Reading a nanobody interface with a MurR/RpiR family regulator

The starting design is a 120-residue nanobody that sits against a mostly helical surface of its target, a MurR/RpiR family transcriptional regulator from Mesorhizobium. All structures and binding changes described here are computed predictions, not measurements.

Target sequence: MANVELLAARPVSQRPMPARNGRPTPPPTLVAALASGPKLVAKHPALGDFLRSRWADAAFMTATGMAEATGLPTTTLIRLLAALGYPNFRSFRDTVRAQLRST

Starting design: EVQLVESGGGLVQPGRSLTLSCAASGFTVSNYVMGWYRQAPGKQRELVAAINSNGLIYIDSVRGRFTISRDNAKNSIYLQMNSLRPEDTALYYCARISLPLSPRGSRQYWGQGTQVTVSS

A model of the two together, with the target as the first chain:
């Protein structure tokens, strides 16, 4: 609840901001990432479907493996994840793994 | 109806081994991310190990000591626990993880849990 309200206040297309104290801005939750880029997700339905229903599988994947699963070139997948707030695949996969751990 | 039934817990001495079992019904385990979680008294439930069709993950404190595995014919997952330590004492839960993402997060299904106690 509170995390969704906080994330709803952020611009959808805004690039990640630099860290204020030399600490990097934390990446969004998966729910927040999907909410922040509805047009991007609609344009890439296989990625959107993967994130909604297969997100936990990403914990076990490489960037290449996820690119194959979503039908995207690996460089395109990395760019789309960056547009959703994940500057690299490791940042995205760490977020997935953290969600698995916190449940 | 989805059901998960854990078994195999017990009281053991440090350094010994146990194997936990989780029998699943109402779904096919190989179609989902499955996991073992544990909860010690006064602590939050934490992931121990997870498995899907392509791979395995473990938390750092159990890597090299615990092994998750799956038997598709028995529709079951297992946790082989070697070199047990007192800090492994917890209620261990089997879980099905890969559910549709929602605003409240992913929904997971749990068993009743099986107690593992590691003590001298």

Numbering runs sequentially along each chain and follows no antibody scheme. The binder's Val33 in CDR1 and Ala50, Asn52 and Ile57 in CDR2 gather around target Phe60, and Asn52 also hydrogen-bonds to target Asp57. In CDR3, Ile97, Leu101 and Ser106 lie against target Trp55. Leu101 also reaches target Leu30 and Val31 and shares a backbone hydrogen bond with target Arg52. Framework residues Tyr37, Leu47 and Trp110 meet the target's C-terminal end, around Leu100, Arg101 and Thr103. This design is the first running best.

1. With G55I and S106P, the modelled complex seems far more loosely bound. Beforehand, binder Gly55 grazes target Phe60 and binder Ser106 rests on target Trp55. The variant cannot be placed reliably, so its contacts are unknown. Replacing glycine and introducing proline both restrict the backbone, and either might distort a binding loop. The start remains the running best.

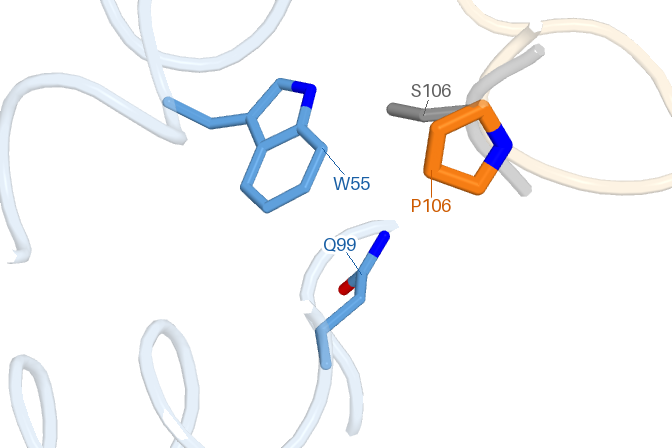
S106P is laid onto the earlier pose near target Trp55 and Gln99, with the old side chain gray, the new one orange and target residues blue. In every panel, a dashed line is a polar contact in that particular model; a bond that most other predictions lack is treated as absent in the text.

2. Should I57D and P100Y be made, recognition of the target is predicted to deteriorate. Binder Ile57 originally lies against target Phe60, while binder Pro100 brushes target Arg52 and Ser53. No dependable pose emerges afterward. A charged aspartate is plausibly a poor partner for the phenyl ring, though the bulky tyrosine may contribute too. Neither edit is kept.

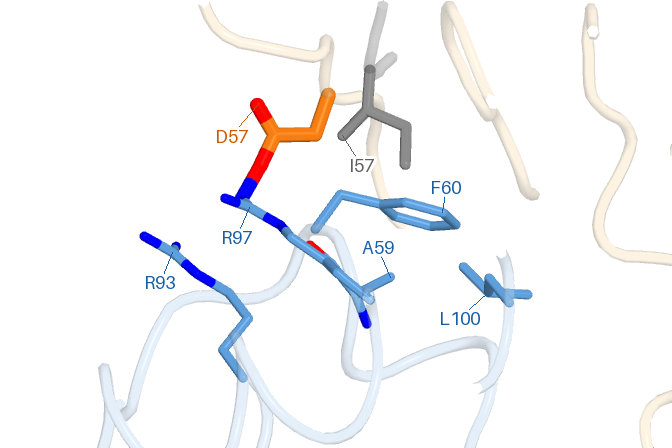
I57D is shown with target Ala59, Phe60, Arg93, Arg97 and Leu100.

3. The prediction for L99R with P100V reads strongly affinity-enhancing. Binder Leu99 only grazes target Trp55, whereas Arg99 lightly touches the whole target stretch from Arg52 to Trp55. At binder position 100, faint contacts with target Arg52 and Ser53 become faint contacts with Arg52 and Trp55. These touches hardly explain so large a gain, but the pose shifts, and replacing proline may let CDR3 settle more favorably. The design with both edits becomes the running best.

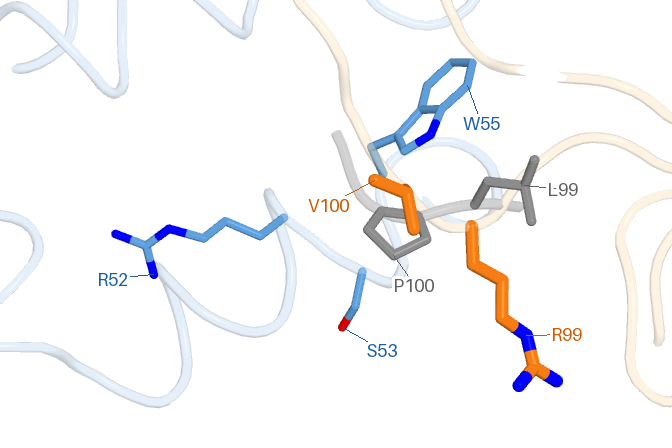
L99R and P100V appear beside target Arg52, Ser53 and Trp55.

4. S102G leaves the nanobody about as good a binder in the prediction. Binder position 102 skims target Val31 as either serine or glycine, which suggests that the hydroxyl adds little in this design. The running best keeps its serine.

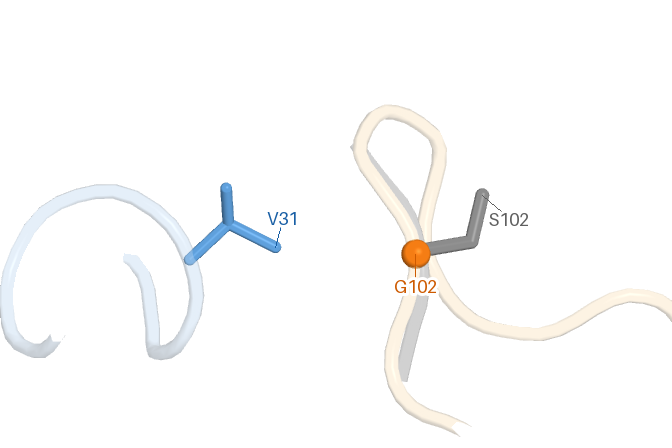
S102G is shown next to target Val31.

5. Per the model, binding after R104G moves neither appreciably up nor down relative to the running best. The pose shifts, but neither arginine nor glycine at binder position 104 holds a consistent contact with the target. The long, charged side chain therefore seems dispensable. The running best is unchanged.

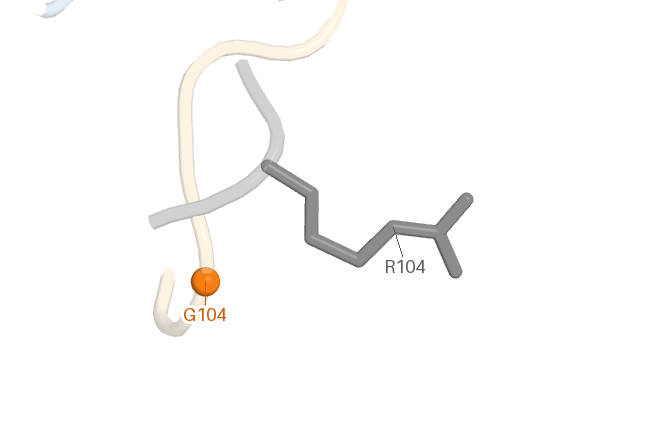
R104G is shown with no target residue close enough to draw.

6. V33E and S98H make predicted binding much weaker. In the running best, binder Val33 fits against target Ala56, Asp57 and Phe60, and the backbone of binder Ser98 hydrogen-bonds to target Trp55. The variant has no trustworthy placement. Glutamate would bring a negative charge close to Asp57, and histidine might crowd the loop, but their effects cannot be separated. Both are dropped.

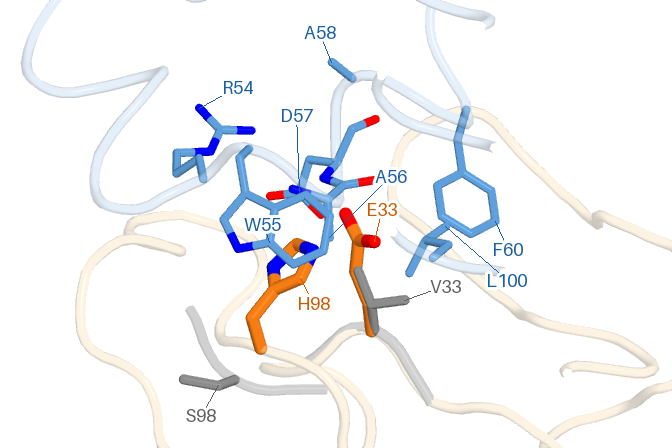
V33E and S98H are laid onto the earlier pose, with target residues including Trp55, Ala56, Asp57 and Phe60.

7. With L56P and R99L, the computed complex seems more loosely bound. Both binder positions keep their light contacts, 56 with target Phe60 and 99 with target Arg52 through Trp55. Elsewhere, binder Asn54 settles onto Phe60, but binder Val33 loses target Asp57 and binder Ile57 loses target Ala59. Proline may reshape CDR2, and giving up arginine may carry its own cost. Neither edit goes forward.

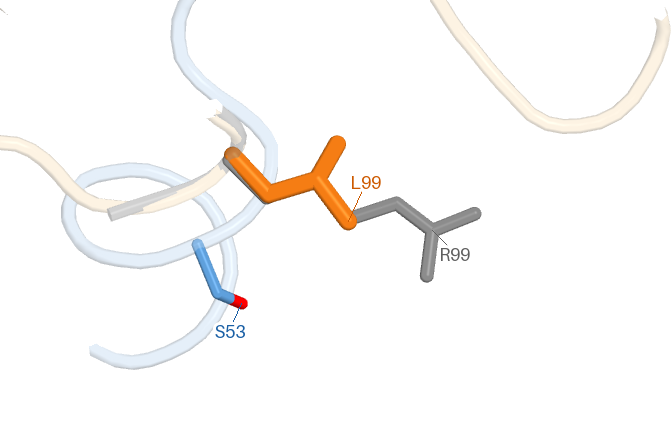
R99L is shown near target Ser53, with the old binder laid onto the new pose.

8. Should N52M and L101I be made, recognition is expected to deteriorate sharply. Binder Asn52 ordinarily hydrogen-bonds to target Asp57 while resting on Phe60, and binder Leu101 nestles among target Leu30, Val31, Arg52 and Trp55. The new arrangement is too uncertain to read. Methionine lacks asparagine's hydrogen-bonding amide, and isoleucine branches closer to the backbone than leucine, so either could spoil a close fit. The running best stands.

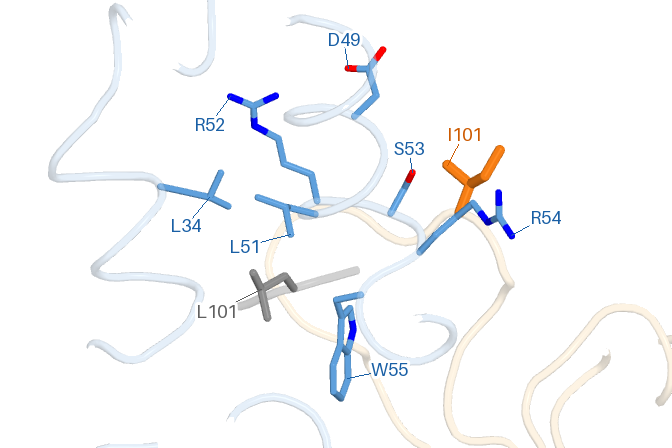
L101I is laid onto the earlier pose among target residues including Leu34, Leu51, Arg52 and Trp55.

9. The computed verdict on V100G is affinity-reducing. Glycine at binder position 100 keeps valine's marginal contacts with target Arg52 and Trp55, yet the pose moves and binder Ala50 comes off target Phe60. Valine may therefore matter mainly for shaping the loop, which glycine would leave more flexible. Valine stays.

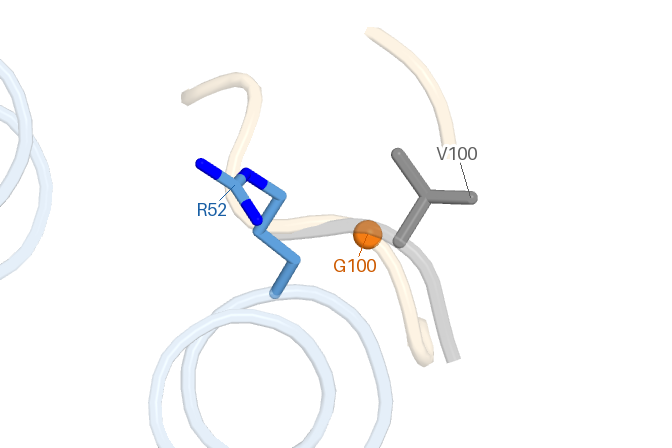
V100G appears beside target Arg52.

10. Q108P leaves the nanobody a stronger predicted binder. Binder position 108 lies against target Thr103 both before and after, so no new partner there explains the gain. The pose does shift, and proline may steady this end of CDR3 in a suitable shape. This design becomes the running best, carrying L99R, P100V and Q108P.

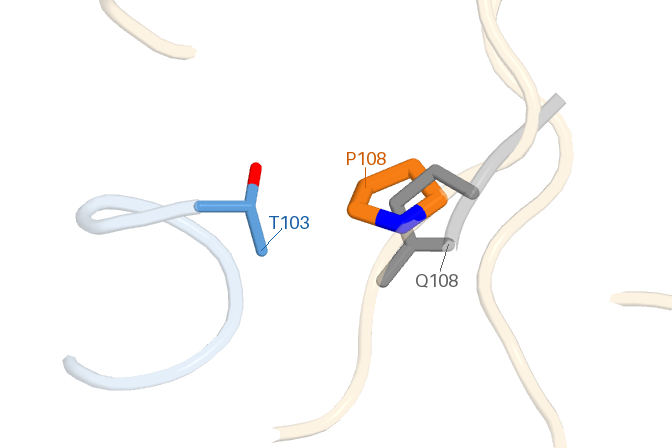
Q108P is shown with target Thr103.

11. Per the model, binding after R99F and V100P moves steeply downward from the running best. Binder Phe99 makes a backbone hydrogen bond to target Trp55 where Arg99 has only light contacts, and binder Pro100 brushes target Arg52 and Ser53 in place of Arg52 and Trp55. As the pose shifts, however, Trp55 loses its hydrogen bond with the backbone of binder Ser98 and its packing with binder Ser106. One new bond apparently cannot offset the wider rearrangement. Both edits are discarded.

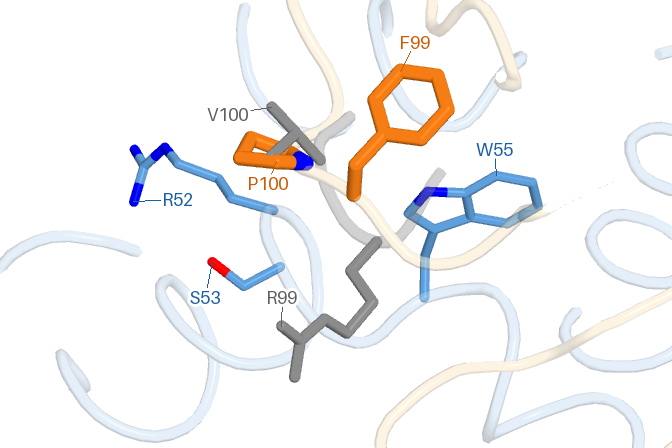
R99F and V100P are shown with target Arg52, Ser53 and Trp55.

12. N54I and R104G make predicted binding stronger. Binder Asn54 only skims target Phe60 and Met61, whereas Ile54 packs against both, giving these nonpolar side chains a nonpolar partner. Binder Gly104 gains a faint touch on target Thr103. Because R104G alone is about neutral in design 5, N54I is the likelier source of the gain, although that comparison predates Q108P. Both edits join the running best.

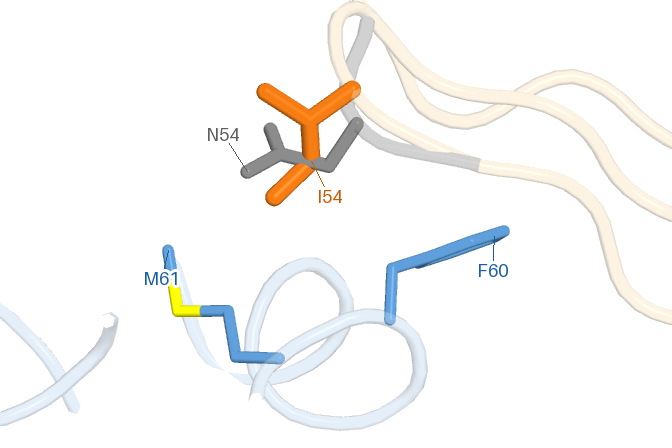
N54I appears beside target Phe60 and Met61.

13. With A50D and L101V, the modelled complex seems much more loosely bound. Binder Ala50 normally sits against target Phe60, and binder Leu101 spans target Leu30, Val31, Arg52 and Trp55. Without a reliable pose for the variant, the explanation rests on chemistry: aspartate may bury a charge against the aromatic ring, and valine may be too short to fill leucine's place. Neither is retained.

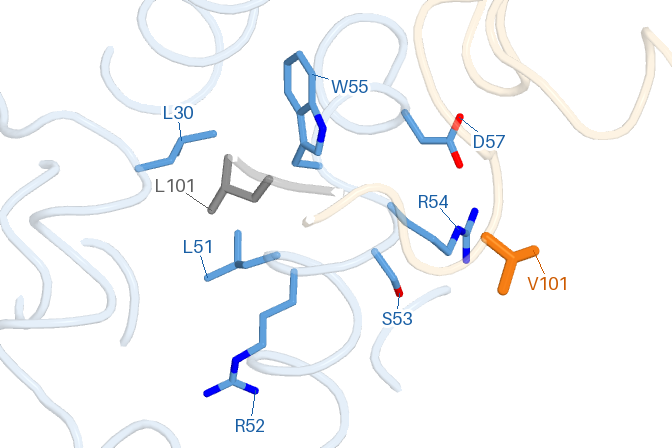
L101V is laid onto the earlier pose, with target residues including Leu30, Leu51, Arg52 and Trp55.

14. Should N52F and L56D be made, recognition is predicted to deteriorate greatly. The variant's placement is uncertain, but phenylalanine cannot reproduce the side-chain hydrogen bond from binder Asn52 to target Asp57. Aspartate also puts a charge where binder Leu56 grazes target Phe60. Together with design 8, this suggests that position 52 needs its small polar side chain, though neither design isolates it. The running best holds.

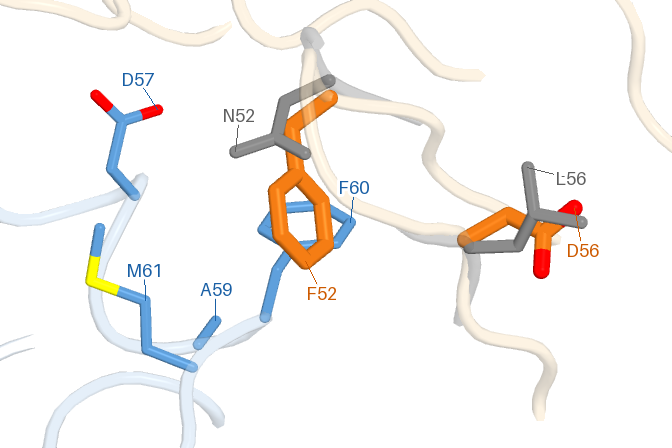
N52F and L56D are laid onto the earlier pose near target Asp57, Ala59, Phe60 and Met61.

15. The prediction for L101P with S106M reads affinity-reducing. Binder Pro101 still meets target Leu30, Arg52 and Trp55, but loses Val31 and the backbone hydrogen bond with Arg52, consistent with proline's missing amide hydrogen. In the running best, binder Ser106 now packs against target Trp55 and Leu100 and hydrogen-bonds to the target backbone at Gln99, Leu100 and Ser102. Met106 touches target Trp55, Gln99, Leu100 and Thr103 but makes none of those bonds. Binder Ile97 also leaves Trp55, and binder Ser102 and Gly105 lose their backbone bonds to Gln99. Extra packing seems a poor exchange for this network, and both edits are dropped.

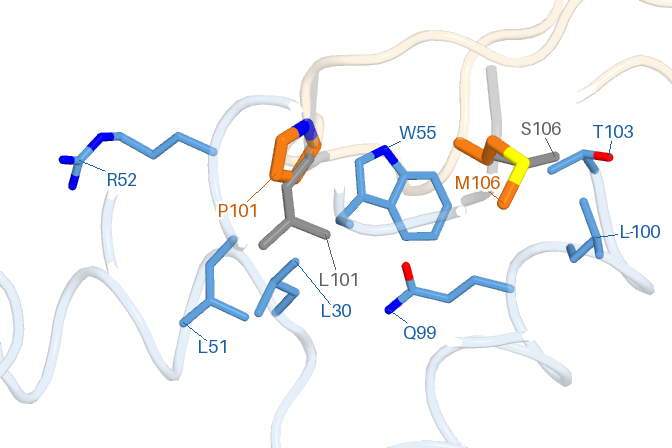
L101P and S106M are shown with target residues including Leu30, Arg52, Trp55 and Gln99, with the old binder laid onto the new pose.

16. S98Y and S106L leave the nanobody a far weaker binder in the prediction. Binder Tyr98 only grazes target Trp55, without the backbone hydrogen bond that Ser98 makes, and binder Leu106 trades serine's network for no lasting contact at all. The pose shifts, binder Leu47 leaves target Leu100, and binder Ser102 and Gly105 release target Gln99. One or both larger side chains may not fit where the serines do. Neither edit is kept.

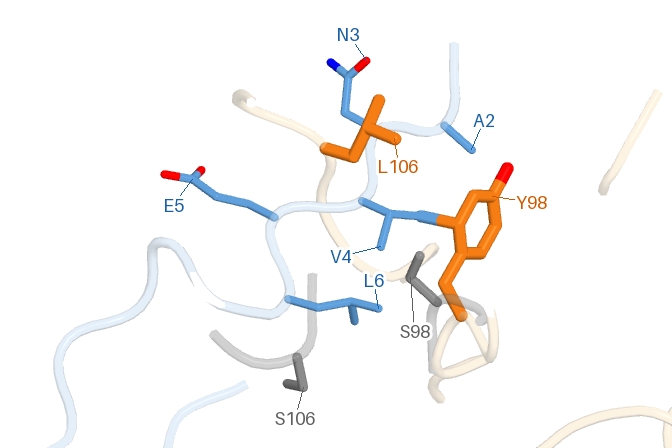
S106L and S98Y are shown with target Ala2 through Leu6, with the old binder laid onto the new pose.

17. Per the model, binding after S106L and P108I moves far downward from the running best. The binder shifts and engages the target's N-terminal segment. Binder Leu106 keeps target Trp55 but swaps serine's hydrogen bonds for a backbone bond with target Leu7. Where binder Pro108 rests on target Thr103, Ile108 packs against Leu7 and pairs its backbone with target Glu5. Further gains include a salt bridge from binder Arg45 to Glu5, but binder Ile97, Ser102 and Pro103 lose their contacts with target Trp55, Gln99 and Val31, respectively. The new contacts apparently do not compensate, and the edits are set aside.

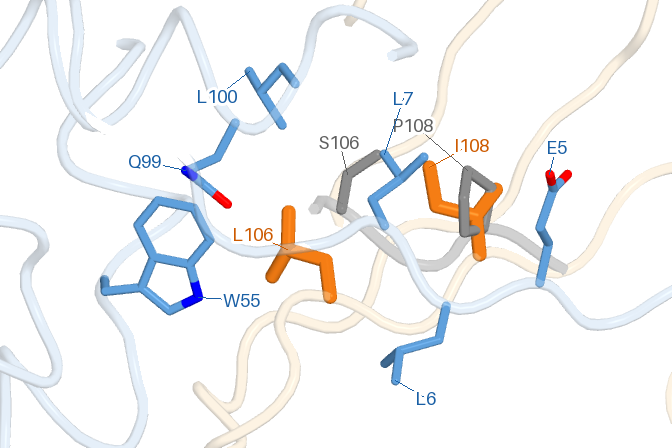
S106L and P108I are shown with target residues including Glu5, Leu7, Trp55 and Gln99, with the old binder laid onto the new pose.

The best design overall is design 12, which carries N54I, L99R, P100V, R104G and Q108P. It is predicted to bind far better than the start, and its interface is modelled with confidence.

Final design: EVQLVESGGGLVQPGRSLTLSCAASGFTVSNYVMGWYRQAPGKQRELVAAINSIGLIYIDSVRGRFTISRDNAKNSIYLQMNSLRPEDTALYYCARISRVLSPGGSRPYWGQGTQVTVSS

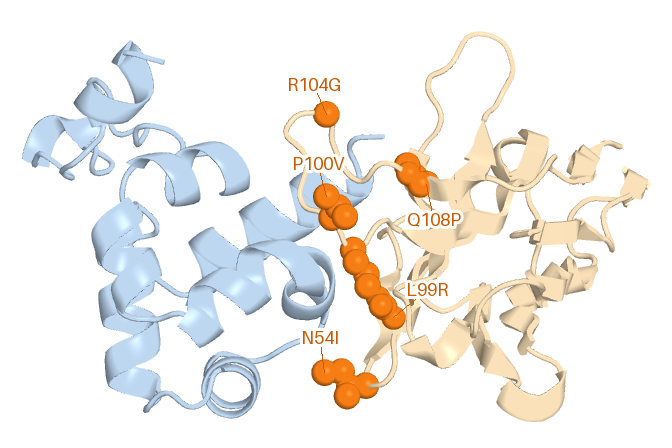
The whole final complex is shown with the target pale blue, the binder pale orange and the side chains that differ from the start as orange spheres.

Around target Phe60, the predictions favor a mostly nonpolar cradle of binder Val33, Ala50, Ile54 and Ile57, with Ile54 also covering target Met61. Within it they favor a small polar residue, binder Asn52, to hydrogen-bond with target Asp57. Acidic residues in this patch and large hydrophobic ones at position 52 are best avoided, although each is tested only alongside another edit.

Around target Trp55, the predictions favor binder Ile97 for packing, a small serine at 98, and leucine at 101, which reaches target Leu30 and Val31 while its backbone bonds with target Arg52. Designs with isoleucine, valine or proline at 101 all fare worse, again with a second edit present. Arginine at binder position 99 with valine at 100 is the preferred pair despite its light contacts, and glycine at 100 is disfavored.

At the target's C-terminal end, the favored design keeps the framework contacts of binder Tyr37, Leu47 and Trp110, places proline at 108, and retains Ser106, whose small polar side chain suits close hydrogen bonding with the target backbone. The side chains at binder positions 102 and 104 seem to matter little. The predictions argue against proline or bulky hydrophobic residues at 106, and against new contacts gained at the cost of the hydrogen bonds that hold CDR3 to the target.